Biochemist: The target is single-stranded DNA-binding protein from Moraxella bovoculi: MINSIILVGRLGQDPELYSFKNGSFITKFSVATSRYWNDRYTGARIQETEWHHIVANHILAKIAFQDFKKGDLVYIEGSLHYKKYRNQQNVEMYYTEIQAKQIYSL

The starting nanobody, numbered sequentially, is: QVQLVESGGSLVQPGGSLRLSCAASGRTSSIAIVGWFRQAPGKEREFVAAIQWSGGNTNYADSAKGRFTLSRDNTKNTVYLQMNSLKPDDTAVYYCAAADEYVLIRYSEFYRYWGQGTQVTVSS

The predicted pose of the binder on its target:
Amino acid sequence: MINSIILVGRLGQDPELYSFKNGSFITKFSVATSRYWNDRYTGARIQETEWHHIVANHILAKIAFQDFKKGDLVYIEGSLHYKKYRNQQNVEMYYTEIQAKQIYSL
Amino acid sequence: QVQLVESGGSLVQPGGSLRLSCAASGRTSSIAIVGWFRQAPGKEREFVAAIQWSGGNTNYADSAKGRFTLSRDNTKNTVYLQMNSLKPDDTAVYYCAAADEYVLIRYSEFYRYWGQGTQVTVSS
């Protein structure tokens, strides 16, 4: 079975580091991808931007935190995961997260 | 299960300083992140700063970097936002919020617990 995601996009903000008691840490950031087309009825240029939530672990967390900055163009390869949280109304919600396996600054 | 109470909002002159407090009570061991958001009249709520509850790592919005400092008092379950070099654009209601998951800190929708807000006004 395969679960693989590849993105090339730009960071929306500087990476966020989280440190834990056992000495491990993760780094989180968002990556924007855009697609463009012309509206077939009006001819107007349409841009659609999607935001992807990235988590990096171990050595990749260190690389991302040290080397990535807002606006950087990056290559991300990883796996897609669905995560849970509770919102302000105490309702269980889902969001997607990509666990990075490879990252490169471009 | 977690209650947050903000305090310290007031009227200040441009260039002045304020310290906001967010006191957490209840099941505070479940908190992963505490964030500060603000909302000016007619604007959407925006991220200001956040701190990892146990690890102390902080992150700031571009508008806050270099002027605001976020810290936590481990003994009091209280987070402080020190705001220096205040500008009229900083006028807003400031909200403390807490998330019980390690989510992206800038997205208010991921924060489960919210305080009632404290008004900060910066005027000449």

Structural biologist: Every structure and binding outcome we discuss is computed, not measured.

Biochemist: The first round makes L104Y and Y111W in the nanobody's CDR3. What happens?

Structural biologist: Leu104 rests against the target's Lys28, Phe29 and His53, while Tyr111 grazes its Asn87 and Gln88. The variant ranks higher and becomes the working design. Tyr104 leaves Phe29 but reaches the target's Tyr95 and Glu97, hydrogen-bonding to the latter. Trp111 remains peripheral, so the tyrosine's reach and hydroxyl are the likelier explanation, though neither mutation is tested alone.

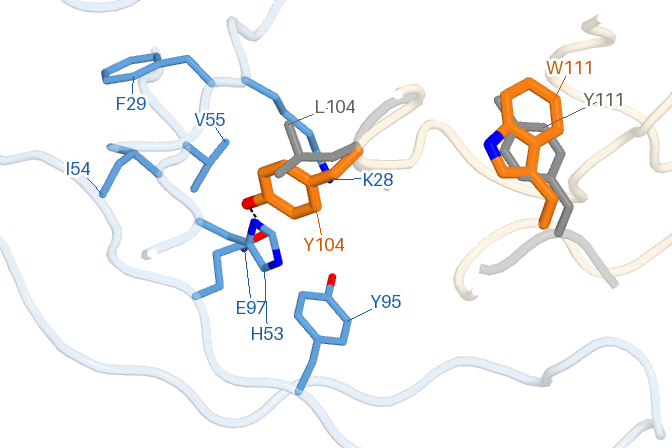
L104Y and Y111W near target Lys28, His53 and Glu97, with old side chains gray, new ones orange and target residues blue. Throughout, dashed lines are the polar contacts of just the one model drawn; the text follows the consensus of the predictions, so the two can differ.

Biochemist: What about F110I with W111R?

Structural biologist: Phe110 lies against the target's His53, Tyr85 and Tyr95; Trp111 only brushes its Gln88. Predicted affinity is far lower, and no reliable pose emerges. A short, branched isoleucine may fit those rings poorly, but the added charge could also matter.

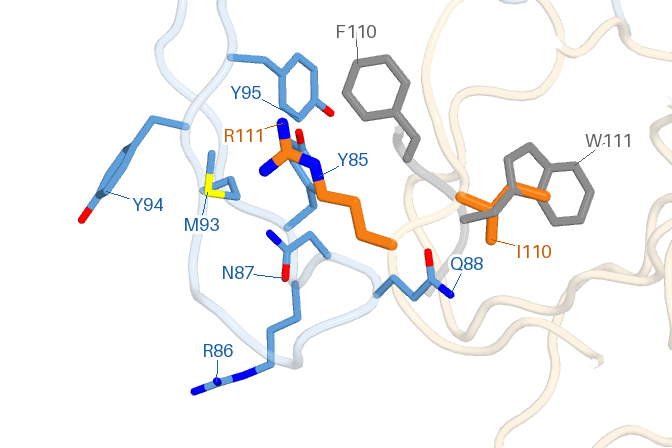
F110I and W111R, overlaid on the earlier pose, near target Tyr85, Gln88 and Tyr95.

Biochemist: And V103I with Y104N?

Structural biologist: Val103's backbone hydrogen-bonds to target Tyr18, and Tyr104 spans the patch from Lys28 to Glu97. This is a much poorer predicted binder, with an uncertain placement. Asparagine probably cannot cover the same surface as tyrosine.

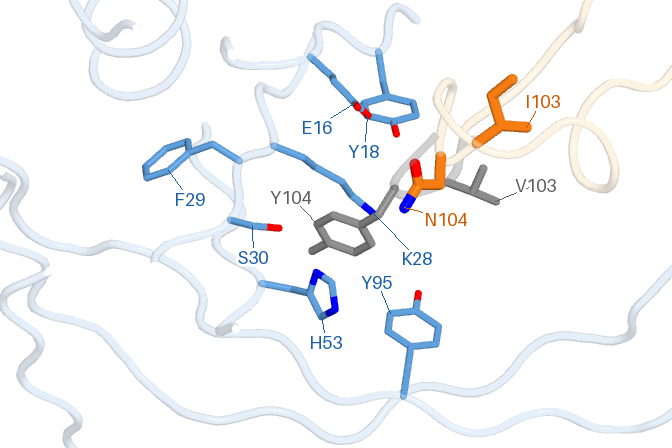
Y104N and V103I near target Tyr18, Lys28 and His53.

Biochemist: Next come Y102N and Y107W, also in CDR3.

Structural biologist: Tyr102 contacts target Tyr18, Ser19 and Phe20, hydrogen-bonding to Ser19's backbone and, through its own backbone, to Lys28. Tyr107 meets target His53 and hydrogen-bonds to Ser30. The pair ranks far lower, without a dependable pose. Lost ring packing at 102 or crowding at 107 could be responsible.

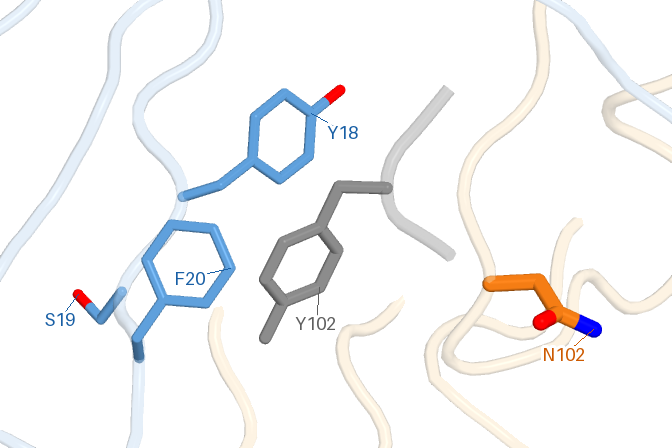
Y102N, overlaid on the earlier pose, near target Tyr18, Ser19 and Phe20.

Biochemist: How does I105K fare alone?

Structural biologist: Ile105, in CDR3, sits against target Glu16 and Tyr18. The result is a large predicted loss, with no trustworthy pose. Lysine might seem a natural partner for glutamate, but this spot apparently prefers compact, nonpolar packing.

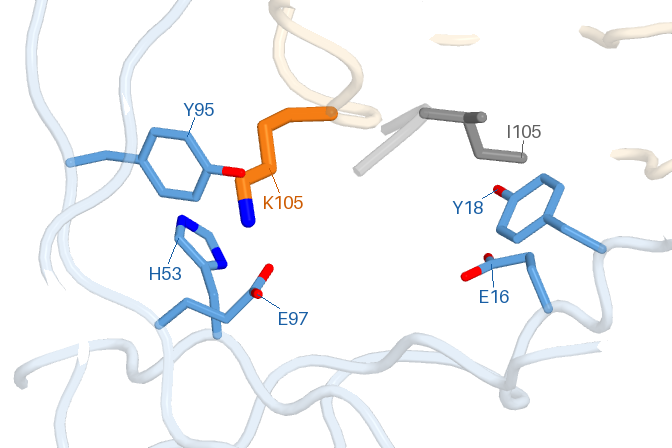
I105K, overlaid on the earlier pose, near target Glu16 and Tyr18.

Biochemist: What of A32Y in CDR1, S54I in CDR2 and V103P in CDR3?

Structural biologist: Ala32 has no consistent contact, Ser54 skims target Lys21, and Val103 makes its backbone bond to Tyr18. Together they give a predicted gain, and all three enter the working design. Tyr32 now meets target Phe20, Ile54 covers Ser19 through Lys21, and Pro103 keeps the backbone bond. Burying Phe20, and perhaps stiffening the loop, may outweigh a lost salt bridge between framework Lys65 and target Asp14.

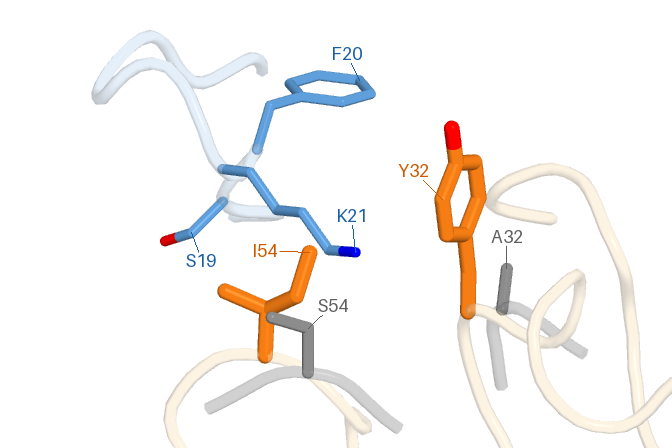
S54I and A32Y near target Ser19, Phe20 and Lys21.

Biochemist: Then E101L, in CDR3?

Structural biologist: Glu101 makes only glancing contact with target Lys84. Predicted affinity is much lower, and the model cannot settle on a pose. So faint a contact does not explain this; long-range attraction or loop shape may be involved.

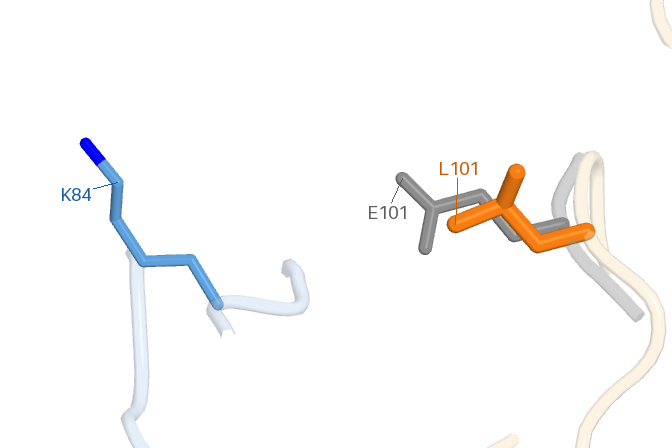
E101L, overlaid on the earlier pose, near target Lys84.

Biochemist: How about Y104G and R112L?

Structural biologist: Tyr104 now touches the target's Lys28, Phe29, His53, Ile54, Tyr95 and Glu97. Arg112, in CDR3, hydrogen-bonds to target Asn90 and leans on Arg86 despite their like charges. The variant ranks far lower and has no convincing pose. Removing the side chain at 104 probably costs more than any relief from repulsion.

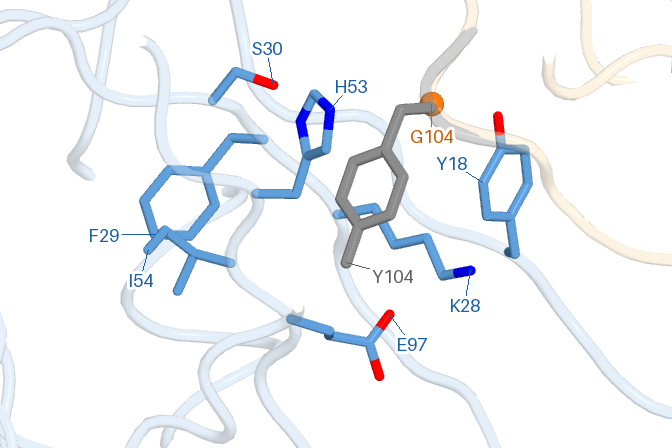
Y104G, overlaid on the earlier pose, near target Lys28, His53 and Glu97.

Biochemist: What do Q52S, Y102F and R112Q do?

Structural biologist: Gln52, in CDR2, rests on target Tyr18 and hydrogen-bonds to Glu16 and the Leu17 backbone. Tyr102 bonds to the target's Ser19 backbone, and Arg112 to its Asn90. This is a large predicted loss. All those hydrogen bonds disappear, although Phe102 still meets Tyr18 and Phe20. Their combined removal plausibly explains the drop.

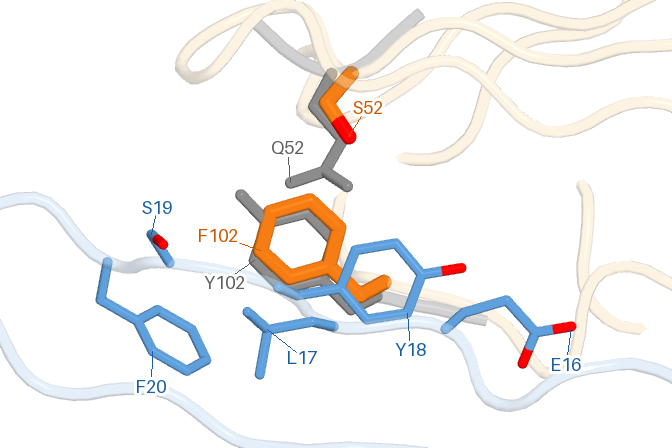
Y102F and Q52S near target Glu16, Leu17, Tyr18 and Ser19.

Biochemist: And Y104F, R106D and Y107E together?

Structural biologist: Tyr104 hydrogen-bonds to target Glu97, CDR3's Arg106 touches target Gln13, and Tyr107 lies against Ser30 and His53. They make a far poorer predicted binder, with no reliable placement. Phenylalanine lacks the hydroxyl, and two new acids may be unwelcome near the target's Glu16 and Glu97.

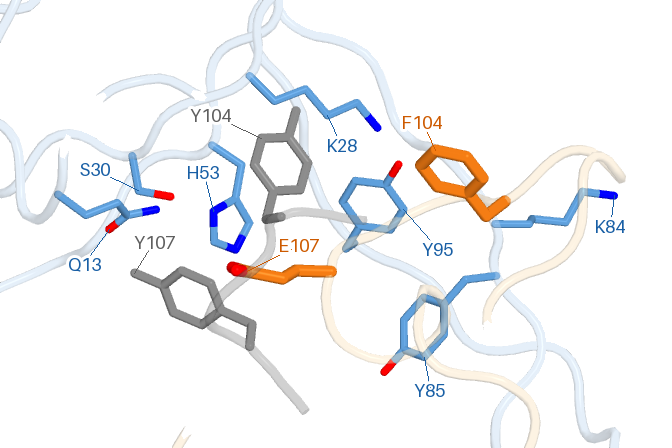
Y104F and Y107E, overlaid on the earlier pose, near target Ser30, His53 and Tyr95.

Biochemist: What about R106H by itself?

Structural biologist: Arg106's only partner is target Gln13. Predicted affinity is higher, so His106 joins the working design. It touches the same residue, and a little packing is lost elsewhere, so the contacts do not account for the gain.

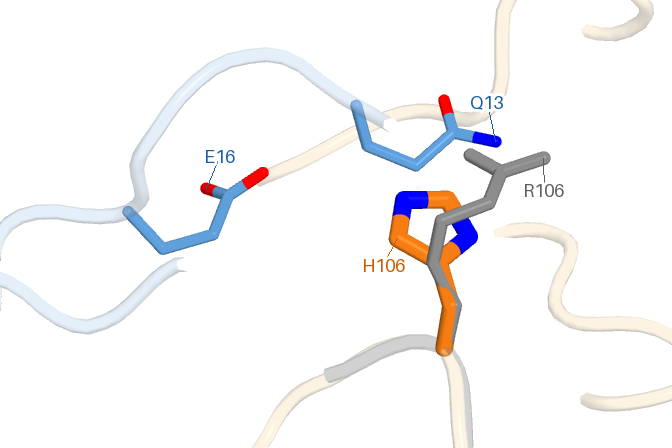
R106H near target Gln13 and Glu16.

Biochemist: Now Y104G, H106L and F110P?

Structural biologist: Tyr104 and Phe110 both flank target His53, and His106 meets Gln13. The combination ranks much lower, leaving the pose unresolved. Two rings vanish from the interface, and glycine and proline may also reshape the loop.

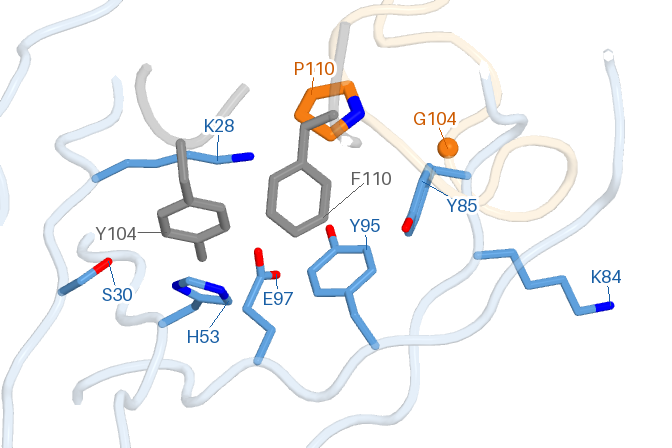
Y104G and F110P, overlaid on the earlier pose, near target His53, Tyr85 and Tyr95.

Biochemist: How do Y102D, Y104W and R112L turn out?

Structural biologist: Tyr102 covers target Tyr18 through Phe20, Tyr104 bonds to Glu97, and Arg112 to Asn90. This is a poorer predicted binder. Asp102 forms a salt bridge with target Lys28, and Trp104 keeps the Glu97 bond while reaching Val55 and Tyr95. However, the bonds from 102 to Ser19 and from 112 to Asn90 are gone, which may outweigh those additions.

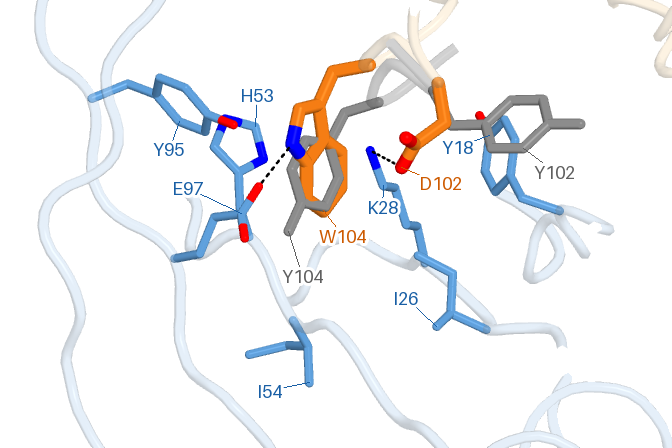
Y104W and Y102D near target Tyr18, Lys28 and Glu97.

Biochemist: And F110M alone?

Structural biologist: Phe110 sits among target His53, Tyr85 and Tyr95. The ranking is essentially unchanged, and the working design keeps phenylalanine. Met110 loses His53 but holds both tyrosines, suggesting that a long, flexible nonpolar chain can substitute for the ring.

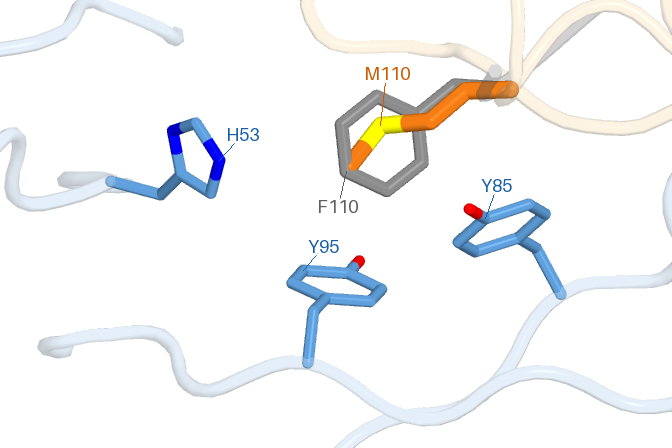
F110M near target His53, Tyr85 and Tyr95.

Biochemist: What happens with I54N and Y104D?

Structural biologist: The binder's Ile54 rests on target Phe20 and Lys21, while Tyr104 reaches Glu97. Predicted affinity is far lower, with no credible pose. Both mutations sacrifice nonpolar surface, and aspartate could repel Glu97.

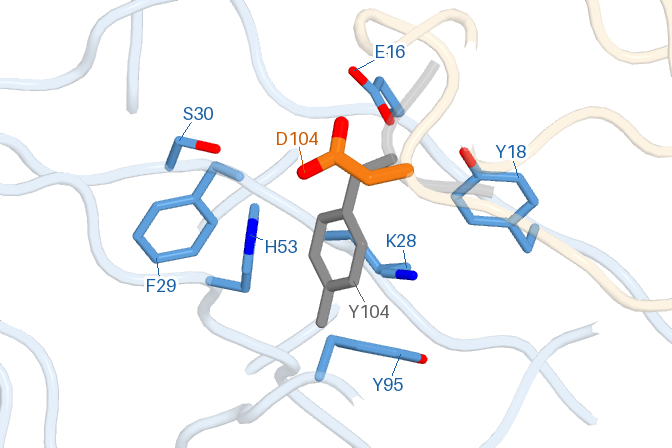
Y104D near target Lys28, His53 and Tyr95.

Biochemist: And Y102W with F110Y?

Structural biologist: Tyr102 lies along target Tyr18 through Phe20, and Phe110 against His53, Tyr85 and Tyr95. The pair ranks lower. Tyr110 adds a hydrogen bond to His53, and Trp102 reaches target Ile26 but loses the Ser19 bond. The binder's Tyr32 and Ile54 also leave Phe20, perhaps displaced by the larger ring.

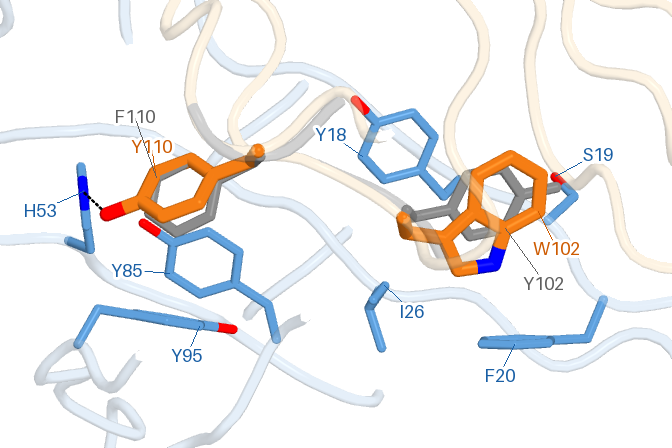
Y102W and F110Y near target Phe20, Ile26 and His53.

Biochemist: Which design is best overall?

Structural biologist: The one carrying A32Y, S54I, V103P, L104Y, R106H and Y111W. It ranks far higher than the start, with a confidently predicted interface: QVQLVESGGSLVQPGGSLRLSCAASGRTSSIYIVGWFRQAPGKEREFVAAIQWIGGNTNYADSAKGRFTLSRDNTKNTVYLQMNSLKPDDTAVYYCAAADEYPYIHYSEFWRYWGQGTQVTVSS

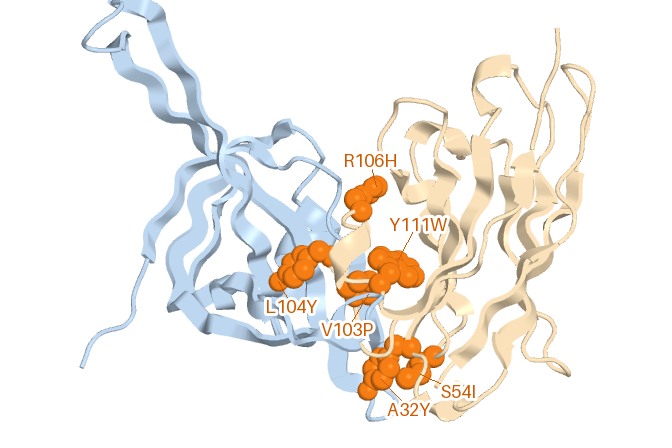
The final complex, with the target pale blue, the binder pale orange and side chains that differ from the start as orange spheres.

Biochemist: What does this target want from a binder?

Structural biologist: The predictions favor a CDR3 that lays aromatic side chains across the target's strands and secures them with hydrogen bonds. That means Tyr102 beside target Tyr18 through Phe20, Tyr104 reaching from Lys28 to Glu97, and Tyr107 against His53. Position 110 suits phenylalanine or methionine against the target's Tyr85 and Tyr95. Around this core, they favor binder Tyr32 and Ile54 on target Phe20, along with Pro103 and His106, and keeping Gln52, Glu101, Ile105 and Arg112.

They disfavor lysine at 105, leucine at 101, and designs with a small residue at 104 or without tyrosine at 102. Those last two lessons come from combined mutations, so the individual contributions remain uncertain.